# Side-chain edits in a minibinder directed at the ribonuclease VapC

## Starting design

The starting design was a 94-residue helical minibinder, modelled against ribonuclease VapC from Actinomycetota.

Target sequence: MTVVVDTNVVLAALDPHDEEHARALAWYDLVDEDLVTTPLAVAEMDYLVARRSGRPGTQLLMTDLEAGALQVRWWATAMIETLAIARRWPELGLTDASLLALAPVVRTDRIATFDRRHFDAPRTADGDHFTLLP

Starting binder sequence: SEEEERLEEEYEEAKEELDQLENFEEYAQRANTPELEELVEQFKQALKIFKDLLAQAGDDPDIKRAAVRVERFLRRLVRRLLRLFREEKFKKEQ

Predicted structure:
């Protein structure tokens, strides 16, 4: 089983001062599924971690990525598919659209995010709602 | 079948992670409390099991499933150890 992971979950897990830290950490430490994300989400994580915590924070993020705590996927048609989703759902930014594009590629309907409103309207290939975690 | 194709895909992905897990084993040697050392020992034992399963798998789907499960357990230990190393460093800086 695979979970597509949004920026805000990773930020919450890495930052003890985030109001969702305890919830994100409890899930992140115990999840038994493969965790995947996109390079757009990683770029957003890097930018926001740097703003919150500076170089020490981005070092933590790089250590997690290097160790494989979170895996990153980008496939040949990823940008085209991301743009198609972003045009269909204009409320989504390109980062969120890339996560939705990744979901069918890794054959999952499970997304880890604290931003439930952005993922409520889009649907899986089967026409179902995504399962939002934690 | 779709299940067989998914298992093969997951197995190949897990197998590709061996180098990353071995690199983490070296990083984890920084453990310096009995509690951290015990978790690192669990990681080392699970990594040995993973390597043994990879060596045995051939075309056996049961061994491939076991390898995938052990790799996921190893990845969970990576996340937990990374957090605990950070907490230990924070305590010493106080």
């Amino acid at each position: 089983m695979t979970v597509v992971v949004d920026t805000n979950v990773v930020l919450a897990a890495l930052d003890p001062h985030d109001e969702e830290h305890a919830r994100a950490l409890a899930w992140y430490d115990l999840v038994d599924e493969d965790l995947v994300t996109t390079p757009l989400a990683v770029a957003e994580m890097d930018y926001l971690v740097a703003r919150r915590s500076g170089r020490p924070g981005t070092q933590l993020l790089m250590t997690d990525l290097e160790a494989g705590a979170l895996q990153v996927r980008w496939w040949a048609t990823a940008m085209i598919e991301t743009l198609a989703i972003a045009r269909r759902w204009p409320e989504l930014g390109l980062t969120d659209a890339s996560l939705l594009a990744l979901a069918p590629v890794v054959r999952t309907d499970r997304i880890a995010t604290f931003d439930r409103r952005h993922f409520d309207a889009p649907r899986t290939a089967d026409g179902d709602h995504f399962t939002l975690l934690p | 079948s779709e299940e067989e194709e998914r298992l093969e895909e997951e197995y190949e992905e897990a197998k590709e992670e061996l180098d990353q897990l071995e690199n983490f084993e070296e990083y984890a040697q920084r453990a310096n409390t009995p509690e951290l050392e015990e978790l690192v020992e669990q990681f080392k034992q699970a990594l040995k099991i993973f390597k043994d399963l990879l060596a045995q798998a051939g075309d056996d789907p049961d061994i491939k499933r076991a390898a995938v499960r052990v790799e996921r357990f190893l990845r969970r230990l990576v996340r937990r150890l990374l957090r605990l190393f950070r907490e230990e460093k924070f305590k010493k800086e106080q």

Binder helix 1 ran past target R107, R73 and Q71 to the T63–G68 stretch. Helix 3 presented a series of arginines to target D29, D34, D64 and nearby backbone, while its V78 and L82 rested against target A67 and D64.

All structures, gains and losses reported here were computed, not measured. Each round edited the reference, meaning the best design up to that point. Edited positions always belong to the binder.

## Round 1: E17->R and Q20->F

E17 hydrogen-bonded to target Q71. Q20 lay along target E66–G68 and hydrogen-bonded to the E66 backbone. Incorporating E17->R and Q20->F was predicted to reduce affinity, and the reference was kept.

The pose shifted, placing R17 against target G68 and F20 against target T63, E66 and A67. The new packing apparently did not repay the two lost hydrogen bonds.

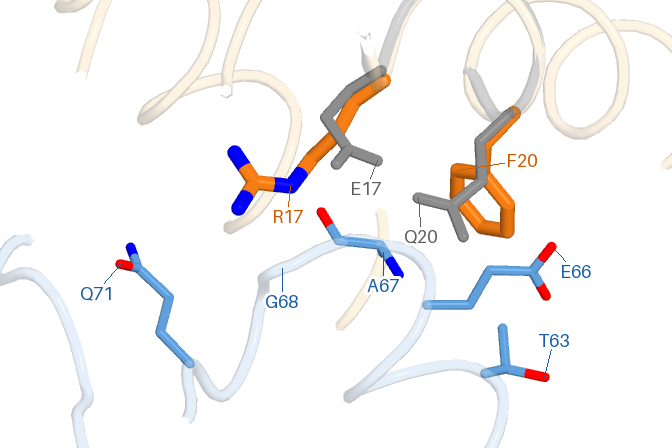
E17->R and Q20->F near target T63, E66–G68 and Q71, with the old binder laid onto the new pose (old side chains gray, new ones orange, target residues blue). Dashes in these pictures mark polar contacts in a single prediction; the description keeps to bonds found in a majority of the models.

## Round 2: Q20->F and R75->Y

Q20 bonded to the backbone of target E66, while R75 bonded to that of target G68 and touched target Q71. The computed outcome of Q20->F and R75->Y for target engagement was a loss.

The binder adopted a different pose in which neither ring made lasting contact. The two backbone bonds may have helped set its position.

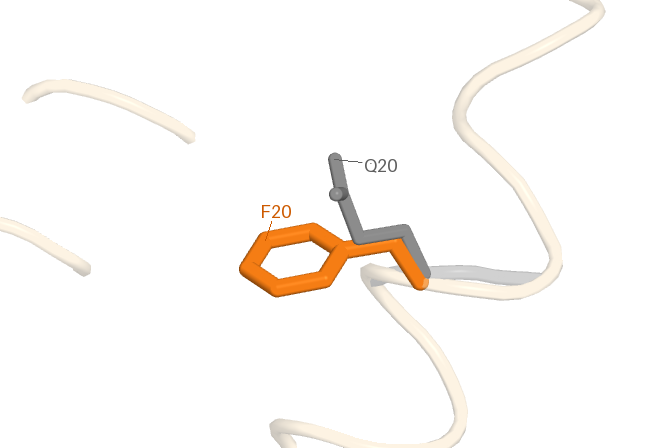
Q20->F with the old binder laid onto the new pose, where no target residue is near enough to be drawn.

## Round 3: E71->R and R86->L

E71 sat near the like-charged target D34. R86 formed a salt bridge with target D64, and both touched target L60 and bonded to its backbone. With E71->R and R86->L introduced, the predicted verdict for binding was severe impairment.

The binder could not be placed reliably. Leucine can make neither of the polar interactions of R86, a plausible cause, although the edits were not separated.

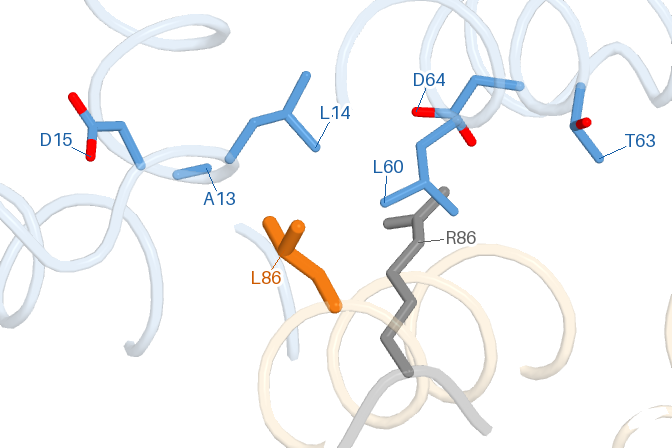
R86->L near target L14, L60, T63 and D64.

## Round 4: Q20->N and E71->Q

Q20 spanned target E66–G68, and E71 faced the negative charge of target D34. Toward the target, Q20->N with E71->Q was predicted to be unfavorable.

N20 touched only target E66, without the backbone bond, and Q71 of the binder had no stable partner. The bond from E17 to target Q71 also disappeared. Asparagine, one methylene shorter than glutamine, probably lacked the necessary reach.

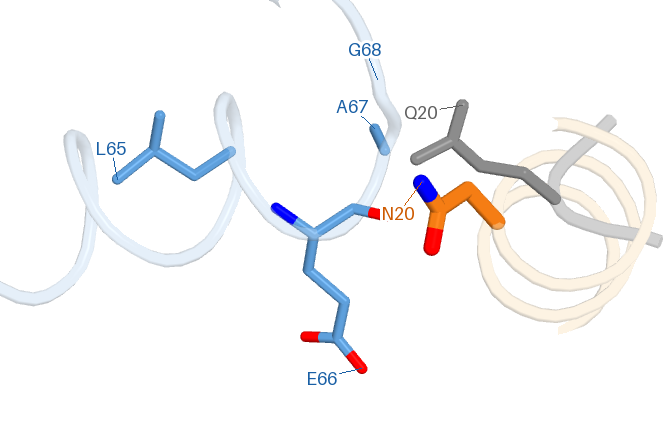
Q20->N beside target L65–G68.

## Round 5: R6->W and R86->V

R6 lay against target R107 despite their shared charge, and R86 held target L60 and D64. Incorporating R6->W and R86->V was predicted to reduce affinity sharply.

No dependable pose emerged. A second failure without R86 suggested that its polar contacts mattered, though the bulky tryptophan could also have contributed.

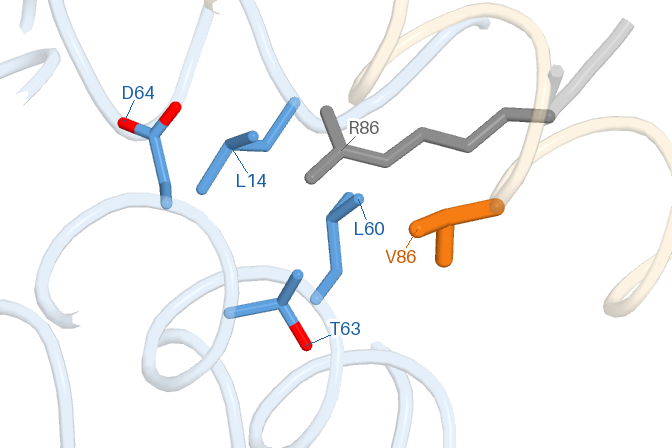
R86->V near target L14, L60, T63 and D64.

## Round 6: R6->F and R83->L

R6 abutted target R107, while R83 touched target L25 and formed a salt bridge with target D29. The computed outcome of R6->F and R83->L was an improvement, and this design became the reference.

F6 kept the contact with target R107, and L83 nestled against target L25 and Y28. R72 gained contacts with target D32 and E33, although R79 lost two backbone bonds. Relief of charge repulsion, a better hydrophobic match, or both could explain the gain.

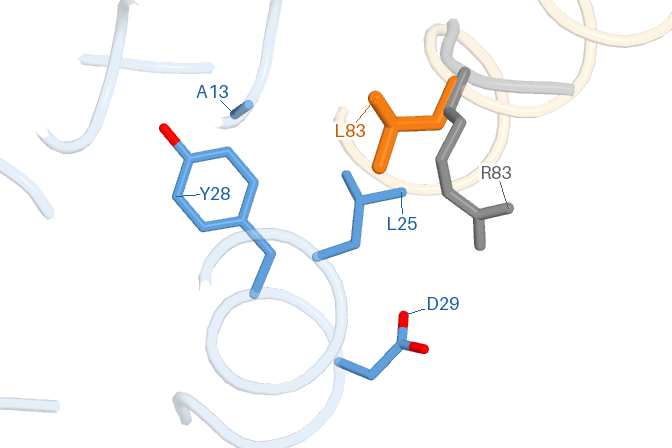
R83->L beside target L25, Y28 and D29.

## Round 7: R75->F and F90->R

R75 engaged target Q71 and the G68 backbone, and F90 rested on target P16 in the new reference. With R75->F and F90->R introduced, the predicted verdict was severe impairment.

The binder's placement became uncertain. Phenylalanine cannot donate a side-chain hydrogen bond, and arginine is probably a poorer partner for proline, so either edit could have been responsible.

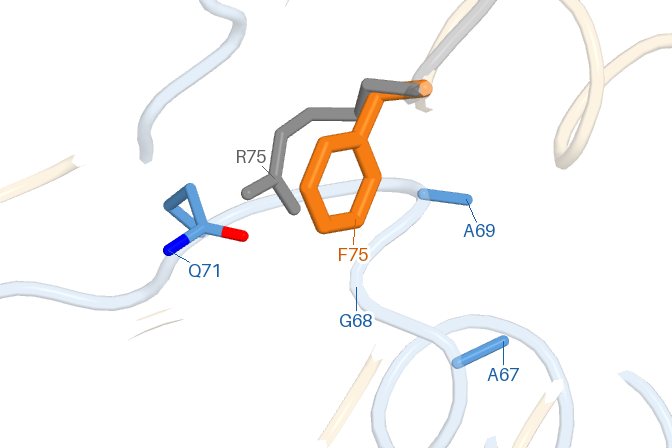
R75->F near target A67–A69 and Q71, with the variant laid onto the earlier design's pose.

## Round 8: E71->Y and R75->Q

E71 remained close to target D34, and R75 reached the backbone of target G68. Together, E71->Y and R75->Q were predicted to be strongly unfavorable.

Y71 hydrogen-bonded to target Q71, but Q75 merely grazed target A67–A69 and Q71. R72 also lost its contacts with target D32 and E33. Even a polar replacement seemed unable to stand in for the long, charged R75.

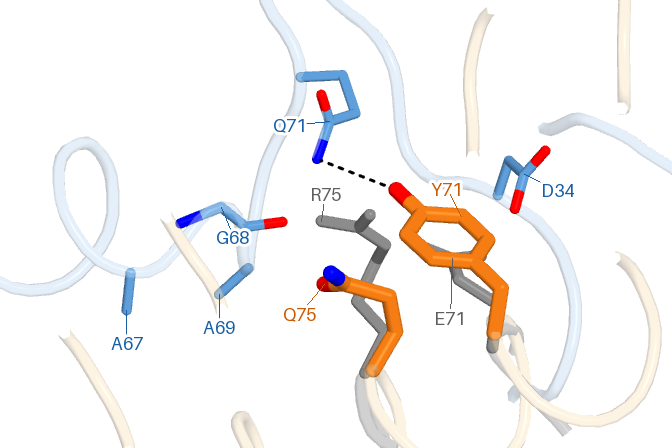
E71->Y and R75->Q near target D34, A67–A69 and Q71.

## Round 9: E17->L and V78->Q

E17 bonded to target Q71, and V78 fitted against target A67 and A69. Incorporating E17->L and V78->Q was predicted to lower affinity greatly.

No trustworthy complex was obtained. The pair removed a hydrogen-bonding group and put an amide against two alanine methyls, and either mismatch may have been costly.

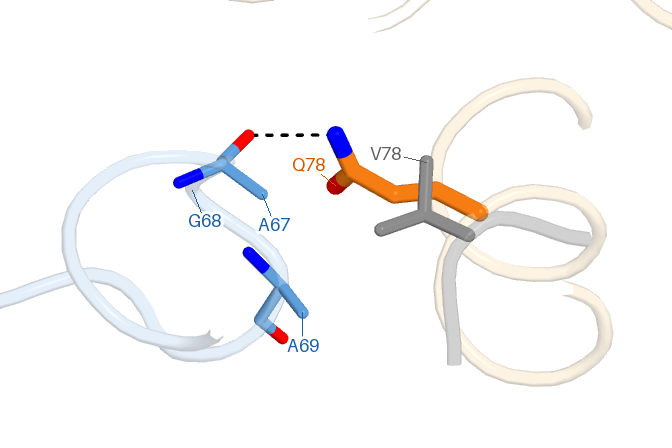
V78->Q facing target A67–A69.

## Round 10: R79->L and F90->V

R79 lay against target L35 and A69, and F90 against target P16. The computed outcome of R79->L and F90->V was a large loss.

The binder had no well-defined position. Both replacements were hydrophobic but smaller, and may have fallen short of the surfaces their predecessors covered.

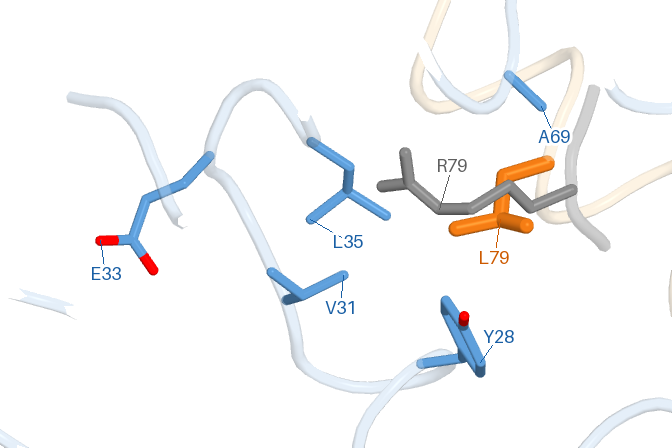
R79->L near target Y28, V31, L35 and A69.

## Round 11: Q20->E and R76->Y

Q20 bonded to the backbone of target E66, and R76 now formed a salt bridge with target D32. With Q20->E and R76->Y introduced, the predicted verdict was severe impairment.

The pose was again unresolved. Glutamate cannot donate a bond to a backbone carbonyl, and tyrosine cannot form the salt bridge. Both edits also made the binder more negative opposite an acidic surface, which probably hurt.

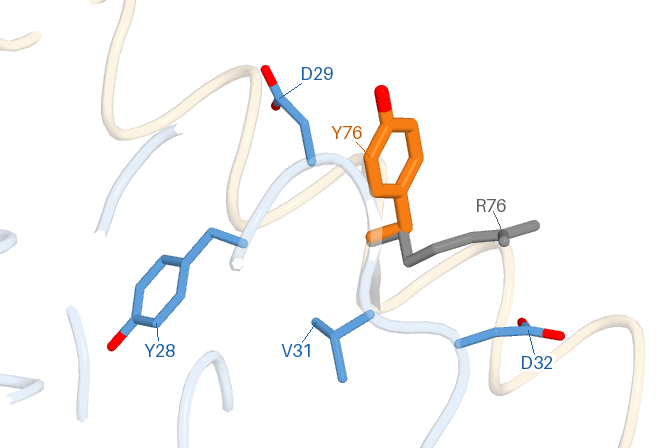
R76->Y near target Y28, D29, V31 and D32, with the variant laid onto the earlier design's pose.

## Round 12: E13->T and R76->K

E13 and R76 formed salt bridges with target R73 and D32, respectively. E13->T with R76->K was predicted to be favorable, and both were carried into a new reference.

T13 only brushed target Q71. K76 retained the bridge to target D32, touched target D29 and bonded to its backbone. Elsewhere, F6 reached target V106, the E2 backbone bonded to target R107, and R79 regained its bond to the target A69 backbone. Lysine may have fitted this acidic patch better, but its share of the gain was not isolated.

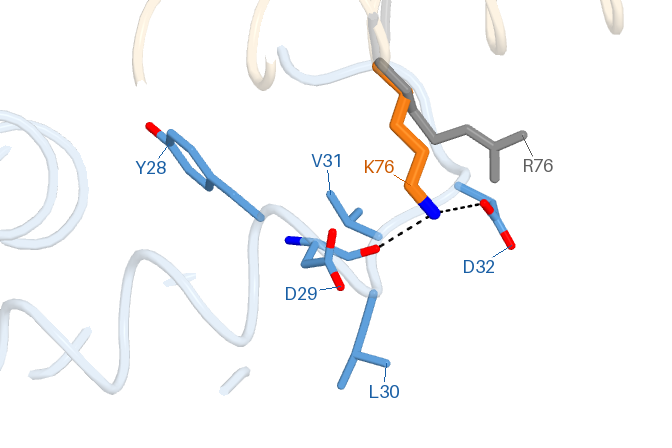
R76->K beside target Y28–D32.

## Round 13: S1->D and F6->E

S1 had no persistent target contact, whereas F6 covered target V106 and R107. Incorporating S1->D and F6->E was predicted to reduce affinity, leaving the reference unchanged.

Neither acid found a partner, and the bond from E2 to target R107 was lost. This site appeared to reward ring packing more than an opposite charge.

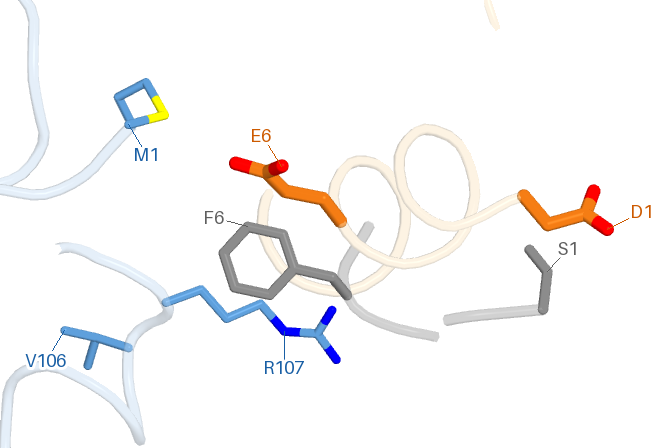
S1->D and F6->E with target M1, V106 and R107.

## Round 14: E9->R and E71->R

E9 scarcely reached target R107, and E71 still lay near target D34. The computed outcome of E9->R and E71->R was an improvement, and the variant became the reference.

R9 made no lasting contact, and R71 only grazed target G68. However, E10 bridged to target R73, E17 re-formed its bond to target Q71, and R75 settled against target D34, while R72 lost its bridge to that aspartate. The benefit was probably indirect, perhaps electrostatic, though removing the charge of E71 had not sufficed in rounds 3, 4 or 8. The tolerance of R71 here pointed to R86->L as the likelier cause of the loss in round 3.

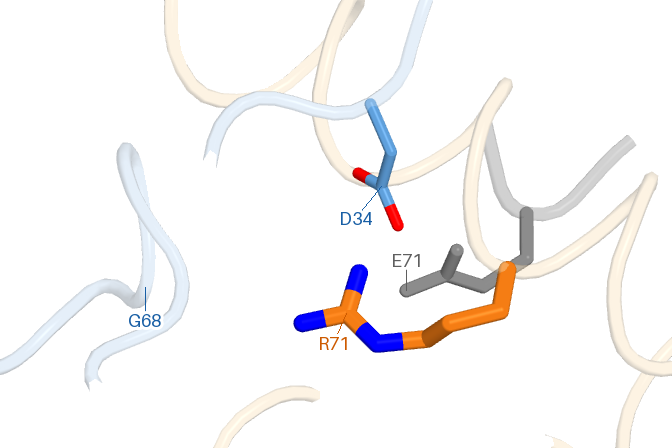
E71->R near target D34 and G68.

## Round 15: L21->Q and R75->N

L21 had no regular target partner. R75 now touched target A69–Q71, bridged to target D34 and bonded to the target G68 backbone. With L21->Q and R75->N introduced, the predicted verdict was impairment.

Q21 stayed off the target, N75 made only glancing contacts, and E17 lost its bond to target Q71. The short, neutral asparagine was the likelier cause, although Q21 could have disturbed the binder's own packing.

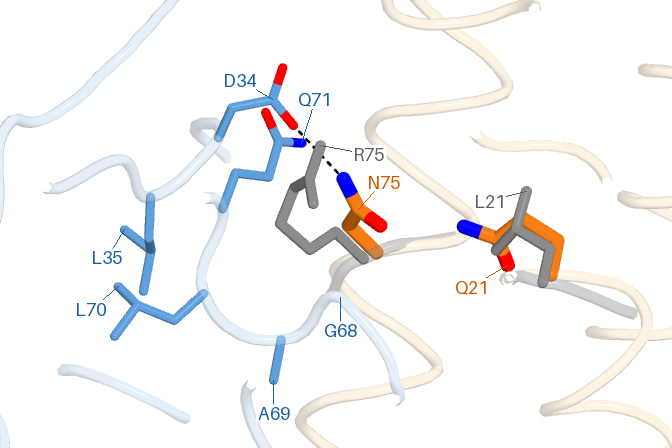
L21->Q and R75->N with target D34, L35 and G68–Q71.

## Round 16: F6->L and R71->N

F6 contacted target V106 and R107, while R71 lightly touched target G68. F6->L with R71->N was predicted to be unfavorable, and neither was kept.

L6 reached only target R107, and N71 skimmed target D34. Salt bridges from E3 to target R107 and from E10 to target R73 disappeared. Reduced coverage at position 6, the lost positive charge, or both may have been responsible.

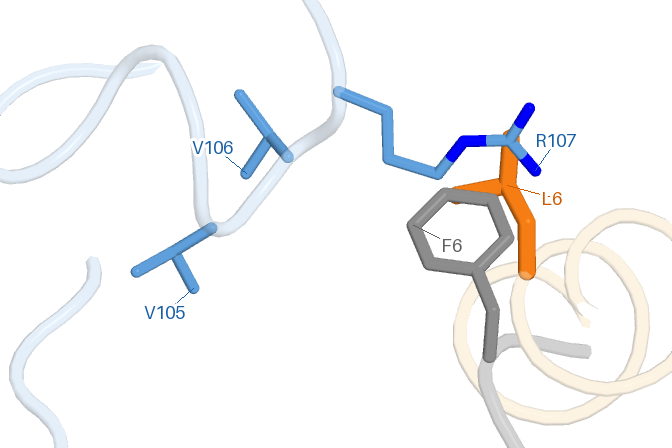
F6->L beside target V105–R107.

## Final design

The best design came from round 14 and carried R6->F, E9->R, E13->T, E71->R, R76->K and R83->L. It was predicted to bind far better than the start, with a confidently modelled interface.

Final binder sequence: SEEEEFLEREYETAKEELDQLENFEEYAQRANTPELEELVEQFKQALKIFKDLLAQAGDDPDIKRAAVRVRRFLRKLVRRLLLLFREEKFKKEQ

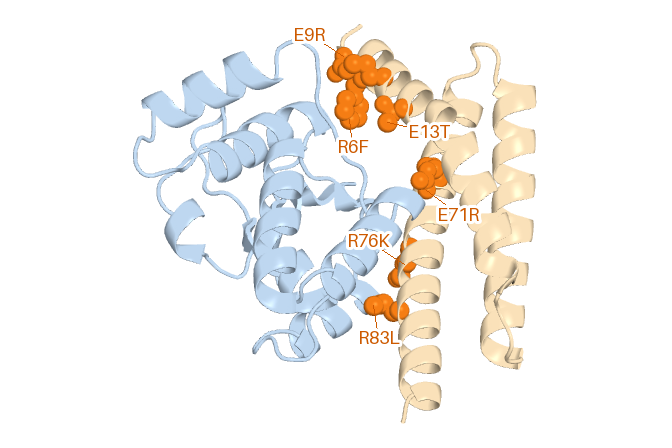
The final complex, with the target pale blue, the binder pale orange and side chains that differ from the start as orange spheres.

## What the predictions favor against this target

Because edits came in pairs, preferences at single positions remained inferences. The predictions favored long, positive side chains on helix 3: R75 for target D34 and the G68 backbone, K76 for target D32, and R86 for target D64 and the L60 backbone. R79 supplied reach toward target Y28, L35 and A69. Among these, hydrophobic residues matched the nonpolar patches, with V78 at target A67 and A69, and L83 at target L25.

On helix 1, the predictions favored phenylalanine at position 6 against target V106 and R107, glutamate at 17 for target Q71, and glutamine at 20 along target A67 and G68. E3 and E10 complemented target R107 and R73.

Every pair that replaced E17, Q20, R75, V78, R79, R86 or F90 was predicted to bind less well. The clearest changes to avoid were neutral substitutes for R75 or R86 and aromatic rings in place of the polar side chains at 20, 75 or 76.